# Shaping a nanobody against a CDI immunity protein

A phenylalanine stood out on the target, a CDI immunity protein domain-containing protein, because it completed a tight run of aromatic residues within one loop.

Target sequence: MTAQEMFESMGFKKDKFDYFGLDRFIYKKPIVYEEEYLYTFVVLFDKEQKITTVYHDEYSENYDLCYDEPPAVDMELLKAINQQCKELGWM

Starting nanobody (VHH) sequence: QWQLVESGGGLVQAGGSLRLSCTASGFTLSRLANGWYRQTAGNEREWVALITTAGLTYYADSVKGRFTISRDNAKNTVYLQMNSLKPEDTAVYYCTAGRQDGLSNEEKQYWGQGTPVTVSS

That residue was target Phe20, neighbor to Phe17 and Tyr19. Numbering ran sequentially along each chain, without an antibody scheme. Every structure and binding outcome here came from computer prediction, and none was measured. Each variant was built on the baseline, the best design so far, and compared with it.

## Variant 1: p.Gln100Phe

Binder Gln100 lay in CDR3, the third antigen-binding loop. Its partners were unknown, because the starting design could not be placed reliably on the target. Under p.Gln100Phe, predicted binding was essentially unaffected. Exchanging an amide for an aromatic ring left the placement unresolved, and the starting design remained the baseline.

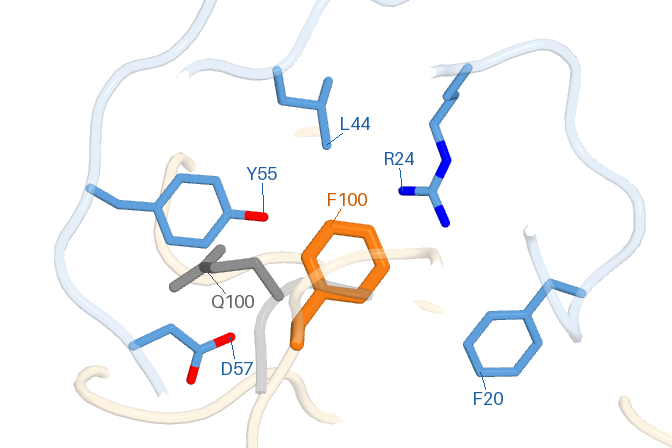
Binder p.Gln100Phe, with the old side chain gray, the new one orange, and target Phe20, Arg24, Leu44, Tyr55 and Asp57 blue. Dashes in these pictures mark polar contacts in a single prediction; the text goes by what most predictions agree on, which may be fewer bonds.

## Variant 2: p.Arg31Lys + p.Leu56Asp + p.Gln100Ile

These substitutions fell in CDR1, CDR2 and CDR3 respectively, at positions with no assignable partners. Looking at the trio, the computed verdict was unfavorable, and it was dropped. The complex stayed uncertain, so no contact explained the decline.

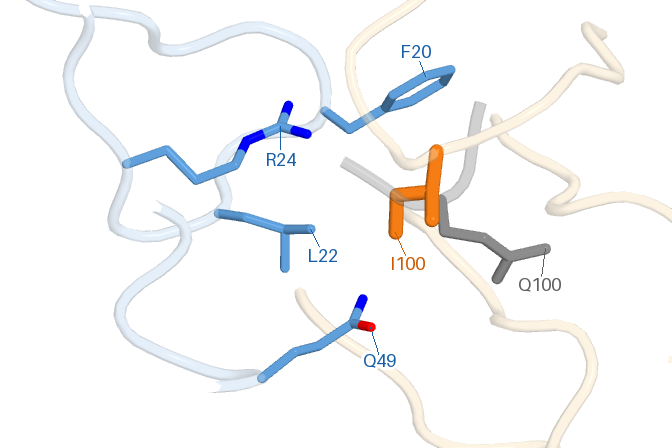
Binder p.Gln100Ile in overlaid designs, with target Phe20, Leu22, Arg24 and Gln49.

## Variant 3: p.Arg99Tyr + p.Asp101Leu

Two charged CDR3 residues, neither with known partners, gave way to an aromatic and an aliphatic side chain. If this pair was introduced, binding was predicted to improve, and it became the baseline.

A defined complex emerged. Binder Tyr99 lay against target Asp57, Glu58 and Tyr59. Binder Leu101 met target Thr40, Val42, Asp57 and Glu58, and its backbone hydrogen-bonded to Asp57. Leucine plausibly suited this partly nonpolar, partly acidic patch better than aspartate, although neither substitution was tested alone.

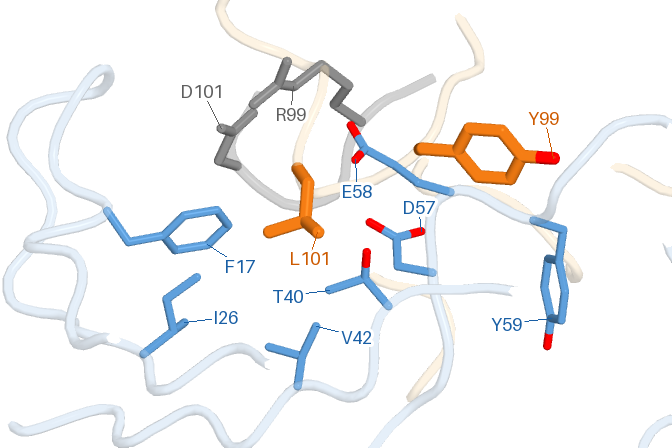
Binder p.Arg99Tyr + p.Asp101Leu in overlaid designs, with target Thr40, Val42, Asp57, Glu58 and Tyr59.

## Variant 4: p.Arg31Ile + p.Tyr99Arg + p.Gln100Ile

Binder Arg31 had rested on target Leu65, and Tyr99 on target Asp57 through Tyr59. Binder Gln100 had hydrogen-bonded to target Tyr55 and, through its backbone, to Tyr19 and Asp57. The combination seemed to hurt predicted binding severely and was discarded. No reliable placement survived, perhaps because neighboring CDR3 contacts were disturbed together.

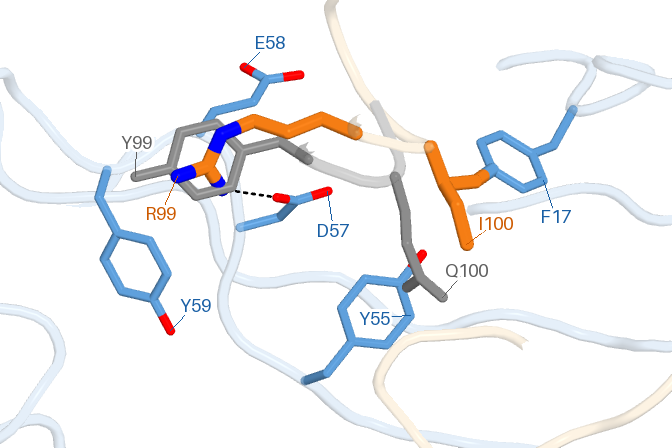
Binder p.Tyr99Arg + p.Gln100Ile with target Phe17, Tyr55, Asp57, Glu58 and Tyr59.

## Variant 5: p.Thr52Asp + p.Tyr99Arg

CDR2 Thr52 had only grazed target Arg24, while binder Tyr99 covered target Asp57 through Tyr59. Under these substitutions, modelled binding was worse, and the baseline held. The binder's position became uncertain. Each new charge looked complementary to its surroundings, but apparently that could not replace the fit of the old side chains.

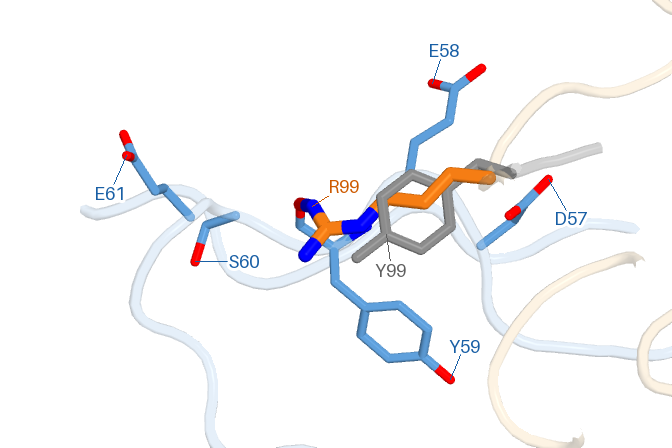
Binder p.Tyr99Arg with target Asp57, Glu58, Tyr59, Ser60 and Glu61.

## Variant 6: p.Tyr58Gln + p.Tyr99Trp

CDR2 Tyr58 had nestled against target Leu22, Arg24 and Asp46, hydrogen-bonding to the last, and binder Tyr99 had lain along target Asp57 through Tyr59. Looking at this pair, the predicted verdict was strongly unfavorable, and it was set aside. The complex lost definition. Glutamine may have offered too little surface, or tryptophan too much bulk.

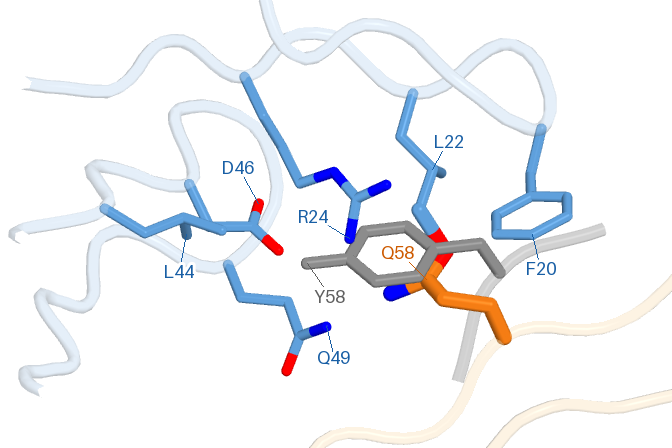
Binder p.Tyr58Gln with target Phe20, Leu22, Arg24 and Asp46.

## Variant 7: p.Tyr58Asp + p.Gln100Thr

Binder Tyr58 had hydrogen-bonded to target Asp46, and binder Gln100 to target Tyr55. If both were replaced, binding was expected to weaken greatly, so the baseline stayed. New contacts could not be assigned. An aspartate facing target Asp46 could have been repelled, though branched threonine might also have strained CDR3.

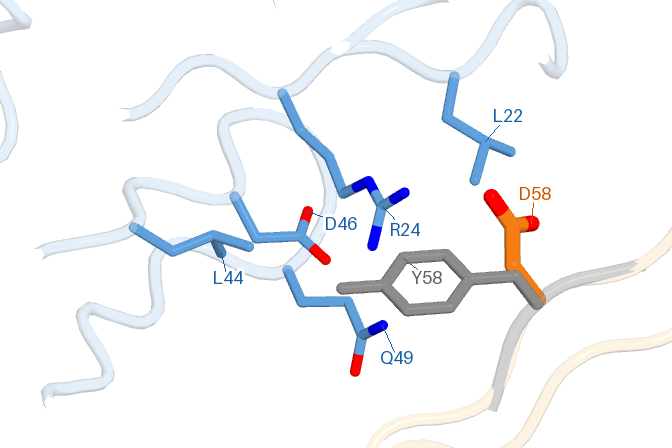
Binder p.Tyr58Asp in overlaid designs, with target Leu22, Arg24, Leu44, Asp46 and Gln49.

## Variant 8: p.Gly55Arg + p.Tyr99Arg + p.Ser104Gly

CDR2 Gly55 had lacked a consistent partner, binder Tyr99 had met target Asp57 through Tyr59, and CDR3 Ser104 had leaned on target Tyr19. The set seemed to damage computed binding badly and was rejected. As with every return to Arg99, the placement became unreliable, which suggested that losing this tyrosine was a shared cause.

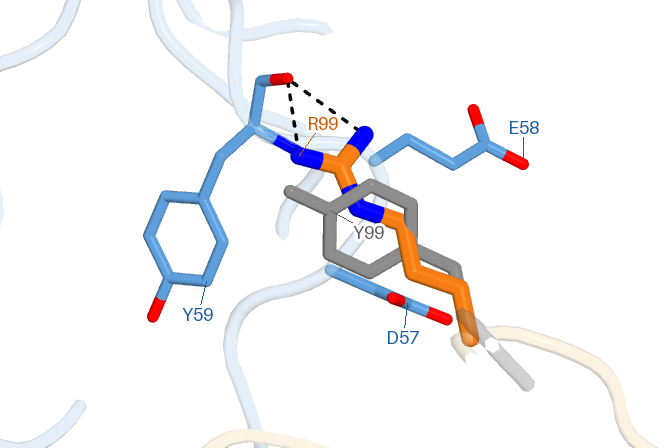
Binder p.Tyr99Arg with target Asp57, Glu58 and Tyr59.

## Variant 9: p.Gly102His

CDR3 Gly102, having no side chain, had merely brushed target Glu58. Under p.Gly102His, predicted binding was better, and the substitution was carried forward.

The histidine pressed against target Glu58 and hydrogen-bonded to it, while binder Gln100 lost its hydrogen bond to target Tyr55. An imidazole ring offers a carboxylate both a donor and a contact surface, and that gain probably outweighed the loss.

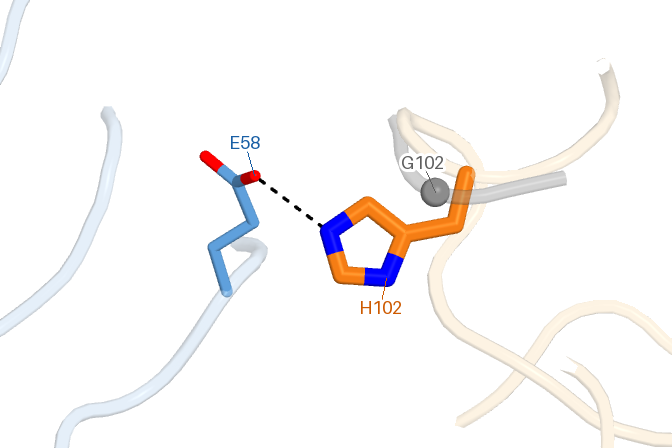
Binder p.Gly102His with target Glu58.

## Variant 10: p.Arg31Trp + p.Leu50Gln + p.Tyr99Lys

In this baseline, binder Arg31 touched target Leu65 and formed a salt bridge with Asp68, while CDR2 Leu50 skimmed target Arg24. Binder Tyr99 had added a hydrogen bond to the target's Tyr59 backbone. Looking at the three substitutions, the modelled verdict was heavily unfavorable, and none was kept. No dependable complex remained. Lysine may have been another poor substitute for the ring, but its effect was not isolated.

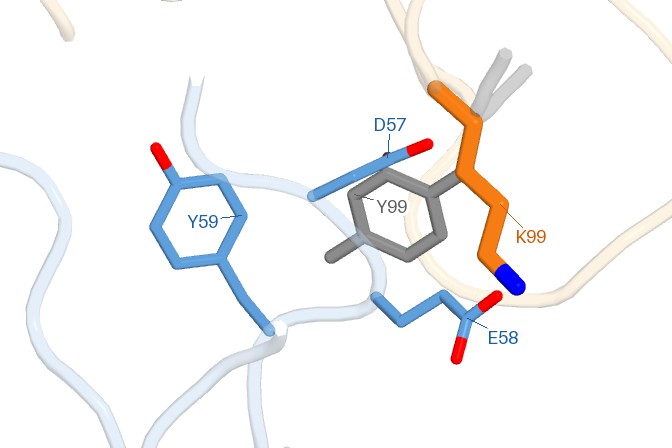
Binder p.Tyr99Lys with target Asp57, Glu58 and Tyr59.

## Variant 11: p.Leu56Ile + p.Ser104Gly

CDR2 Leu56 had sat against target Ile51, and CDR3 Ser104 against target Tyr19. If these substitutions were made, binding was predicted to improve, and both entered the baseline.

Binder Ile56 kept the contact with target Ile51, whereas Gly104 hardly reached target Tyr19. The contacts did not explain the gain, though a subtly different loop shape was possible.

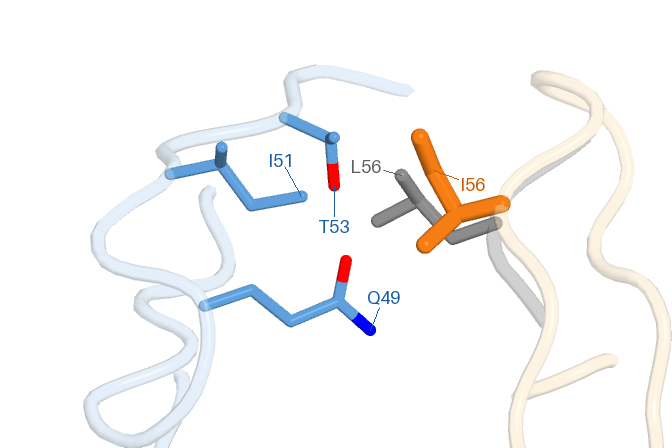
Binder p.Leu56Ile with target Gln49, Ile51 and Thr53.

## Variant 12: p.Gln100Trp

Binder Gln100 had rested on target Tyr55, with its backbone bonded to target Asp57. Tryptophan seemed to hurt predicted binding and was not retained.

It preserved those interactions and also reached target Phe17, Arg24 and Leu44, but binder Tyr99 lost its hydrogen bond to the target's Tyr59 backbone. The bulky indole may have gained surface at the expense of its neighbor's fit.

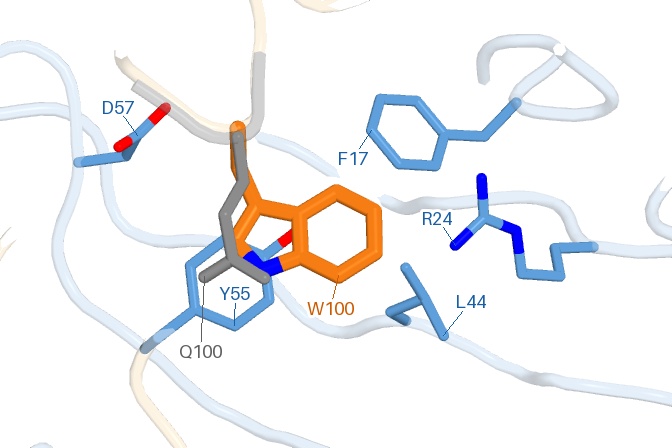
Binder p.Gln100Trp with target Phe17, Arg24, Leu44, Tyr55 and Asp57.

## Variant 13: p.Leu103Asn

CDR3 Leu103 had tucked against target Phe17 and Phe20. Under p.Leu103Asn, computed binding was far worse, so leucine stayed.

Asparagine made only glancing contact with target Phe17, Tyr19, Lys28 and Glu58, and the binder shifted. Contacts appeared elsewhere, including binder Leu50 against target Phe20, but framework Tyr37 left that ring and binder Leu101 left target Thr40. The aromatic loop most likely needed a nonpolar partner, which a small amide could not provide.

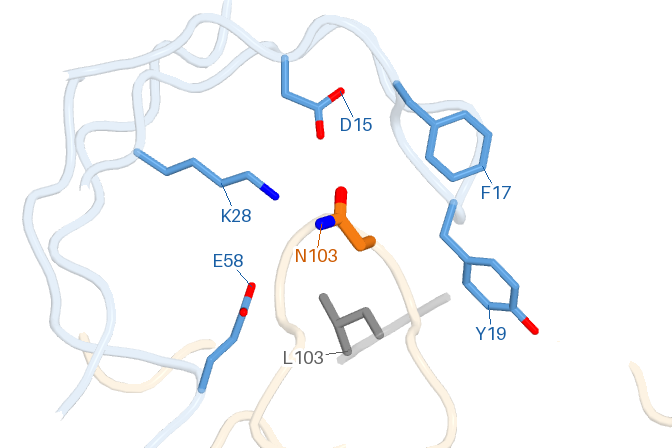
Binder p.Leu103Asn in overlaid designs, with target Asp15, Phe17, Tyr19, Lys28 and Glu58.

## Variant 14: p.Thr57Ser

CDR2 Thr57 had used its backbone to hydrogen-bond to target Gln49. Looking at p.Thr57Ser, the predicted verdict was neutral, and the baseline was unchanged. Serine only brushed Gln49, suggesting that neither the bond nor threonine's methyl group contributed much.

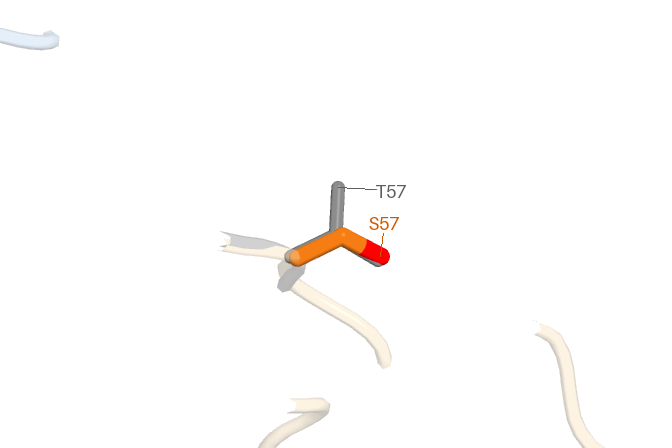
Binder p.Thr57Ser, with no target residue near enough to be drawn.

## Variant 15: p.Arg31Asn + p.Thr57Arg + p.Asn105Asp

Binder Arg31 had engaged target Leu65 and Asp68, binder Thr57 had bonded to target Gln49, and CDR3 Asn105 had no regular partner. If all three were replaced, binding was expected to stay about the same, and the baseline stood. Binder Asn31 and Arg57 only grazed target Leu65 and Gln49 respectively, so the lost interactions appeared dispensable here.

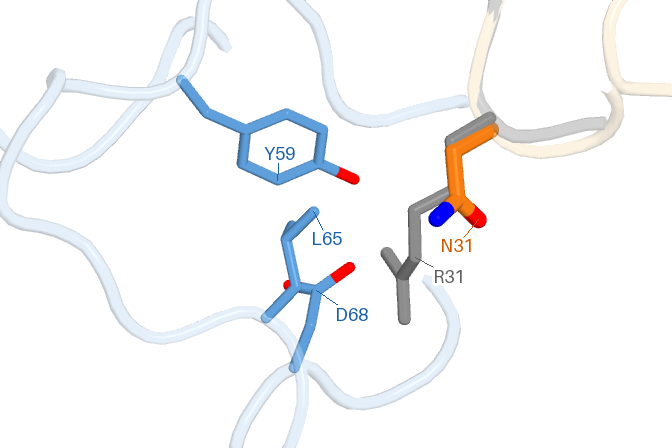
Binder p.Arg31Asn with target Tyr59, Leu65 and Asp68.

## Variant 16: p.Arg31Asn + p.Asn105Asp

This pair again replaced binder Arg31, the salt-bridge partner of target Asp68, and the unengaged Asn105. It seemed not to matter for modelled binding and was not adopted. Asn31 again barely reached target Leu65. Arg57 had therefore probably masked no penalty, and the salt bridge may have been worth little, as is common where water competes for the charges.

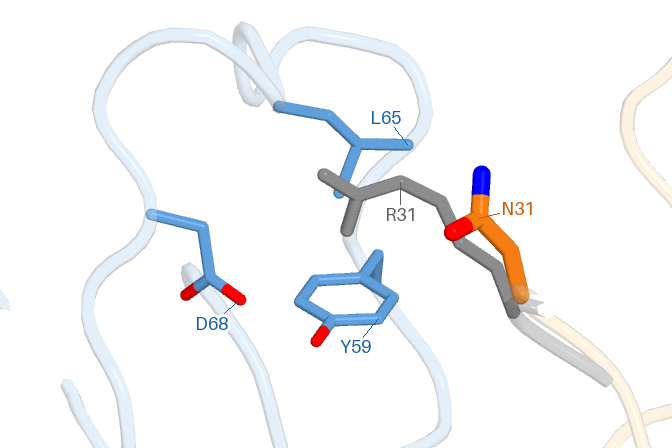
Binder p.Arg31Asn beside target Tyr59, Leu65 and Asp68.

## Variant 17: p.Tyr58Glu + p.Gly104Ile

Binder Tyr58 had fitted against target Leu22, Arg24 and Asp46, while Gly104 lightly touched target Tyr19. Under this pair, predicted binding was much worse, and it was dropped. The binder could no longer be placed reliably. An acid near target Asp46 was again suspect, although isoleucine might also have crowded CDR3.

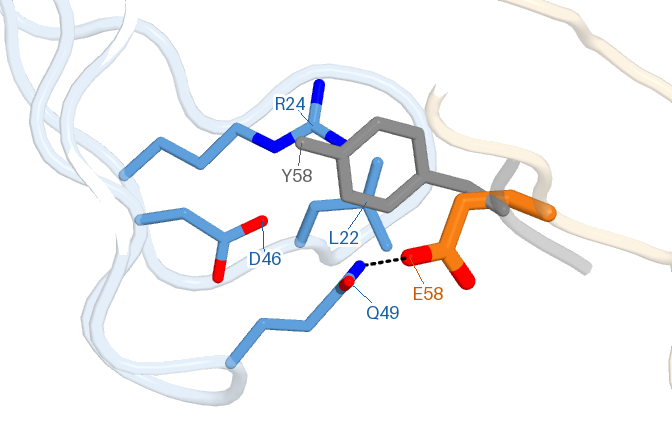
Binder p.Tyr58Glu with target Leu22, Arg24, Asp46 and Gln49.

## Variant 18: p.Leu29Phe + p.Arg31Lys + p.Leu32Arg

In CDR1, Leu29 and Leu32 had made no lasting target contact, while Arg31 met target Leu65 and Asp68. Looking at these substitutions, the computed verdict was strongly favorable, and all three joined the baseline.

Binder Arg32 formed a salt bridge with target Asp64. Binder Lys31 kept the bridge to target Asp68, lay against Tyr59 and Asp64, and hydrogen-bonded to the backbones of Asp64 and Tyr67. Binder Thr28 and Tyr99 also gained hydrogen bonds to target Asp64, while Phe29 remained unengaged. The added positive charge plausibly organized a polar network on this acidic patch, though the credit belonged to the set.

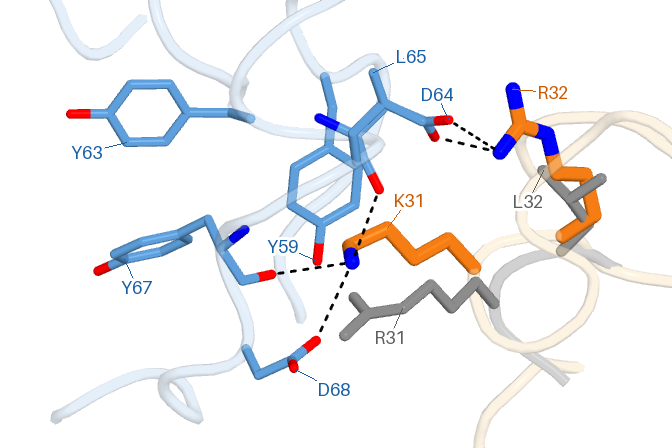
Binder p.Arg31Lys + p.Leu32Arg with target Tyr59, Tyr63, Asp64, Leu65, Tyr67 and Asp68.

## Variant 19: p.Arg32Met

Binder Arg32 had paired with target Asp64, and methionine offered a long side chain without the charge. The substitution seemed to hurt predicted binding greatly, so arginine stayed.

Met32 found no stable partner. Binder Thr28 and Lys31 lost their hydrogen bonds to target Asp64, and Thr28 settled against target Leu65. This single substitution suggested that the salt bridge supported the surrounding network.

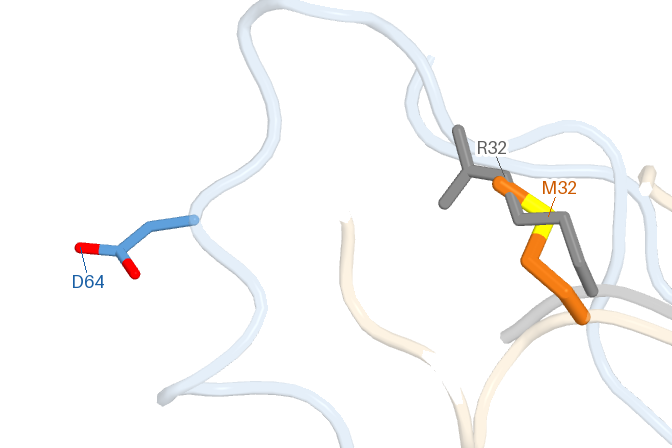
Binder p.Arg32Met with target Asp64.

## The resulting design

Variant 18 was the best overall, with a confidently modelled interface and far better predicted binding than the start. It carried p.Leu29Phe + p.Arg31Lys + p.Leu32Arg + p.Leu56Ile + p.Arg99Tyr + p.Asp101Leu + p.Gly102His + p.Ser104Gly.

Final sequence: QWQLVESGGGLVQAGGSLRLSCTASGFTFSKRANGWYRQTAGNEREWVALITTAGITYYADSVKGRFTISRDNAKNTVYLQMNSLKPEDTAVYYCTAGYQLHLGNEEKQYWGQGTPVTVSS

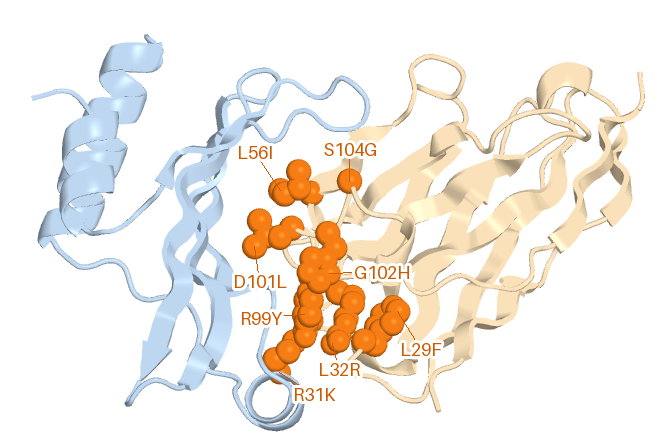
The whole final complex, with the target pale blue, the binder pale orange, and side chains differing from the start as orange spheres.

## What this target wanted from a binder

The predictions favored polar partners for the target's acidic residues and nonpolar cover for its aromatic loop. Single substitutions gave the clearest support for three binder residues: positively charged Arg32 at target Asp64, hydrogen-bonding His102 at target Glu58, and hydrophobic Leu103 against target Phe17, Tyr19 and Phe20.

Combined substitutions pointed to tyrosines at binder positions 58 and 99, the former facing target Leu22, Arg24 and Asp46, and the latter along target Asp57 through Tyr59. They also favored nonpolar Leu101 over target Thr40 and Val42, and Lys31 alongside Arg32. In the framework, Tyr37 and Trp47 covered target Phe20 and Lys64 paired with target Glu48, but these were never varied.

The predictions disfavored uncharged methionine at binder position 32, a small polar residue at 103 and bulky tryptophan at 100. Every variant that gave up Tyr58 or Tyr99 also fared worse, even when the replacement's charge looked complementary to the target.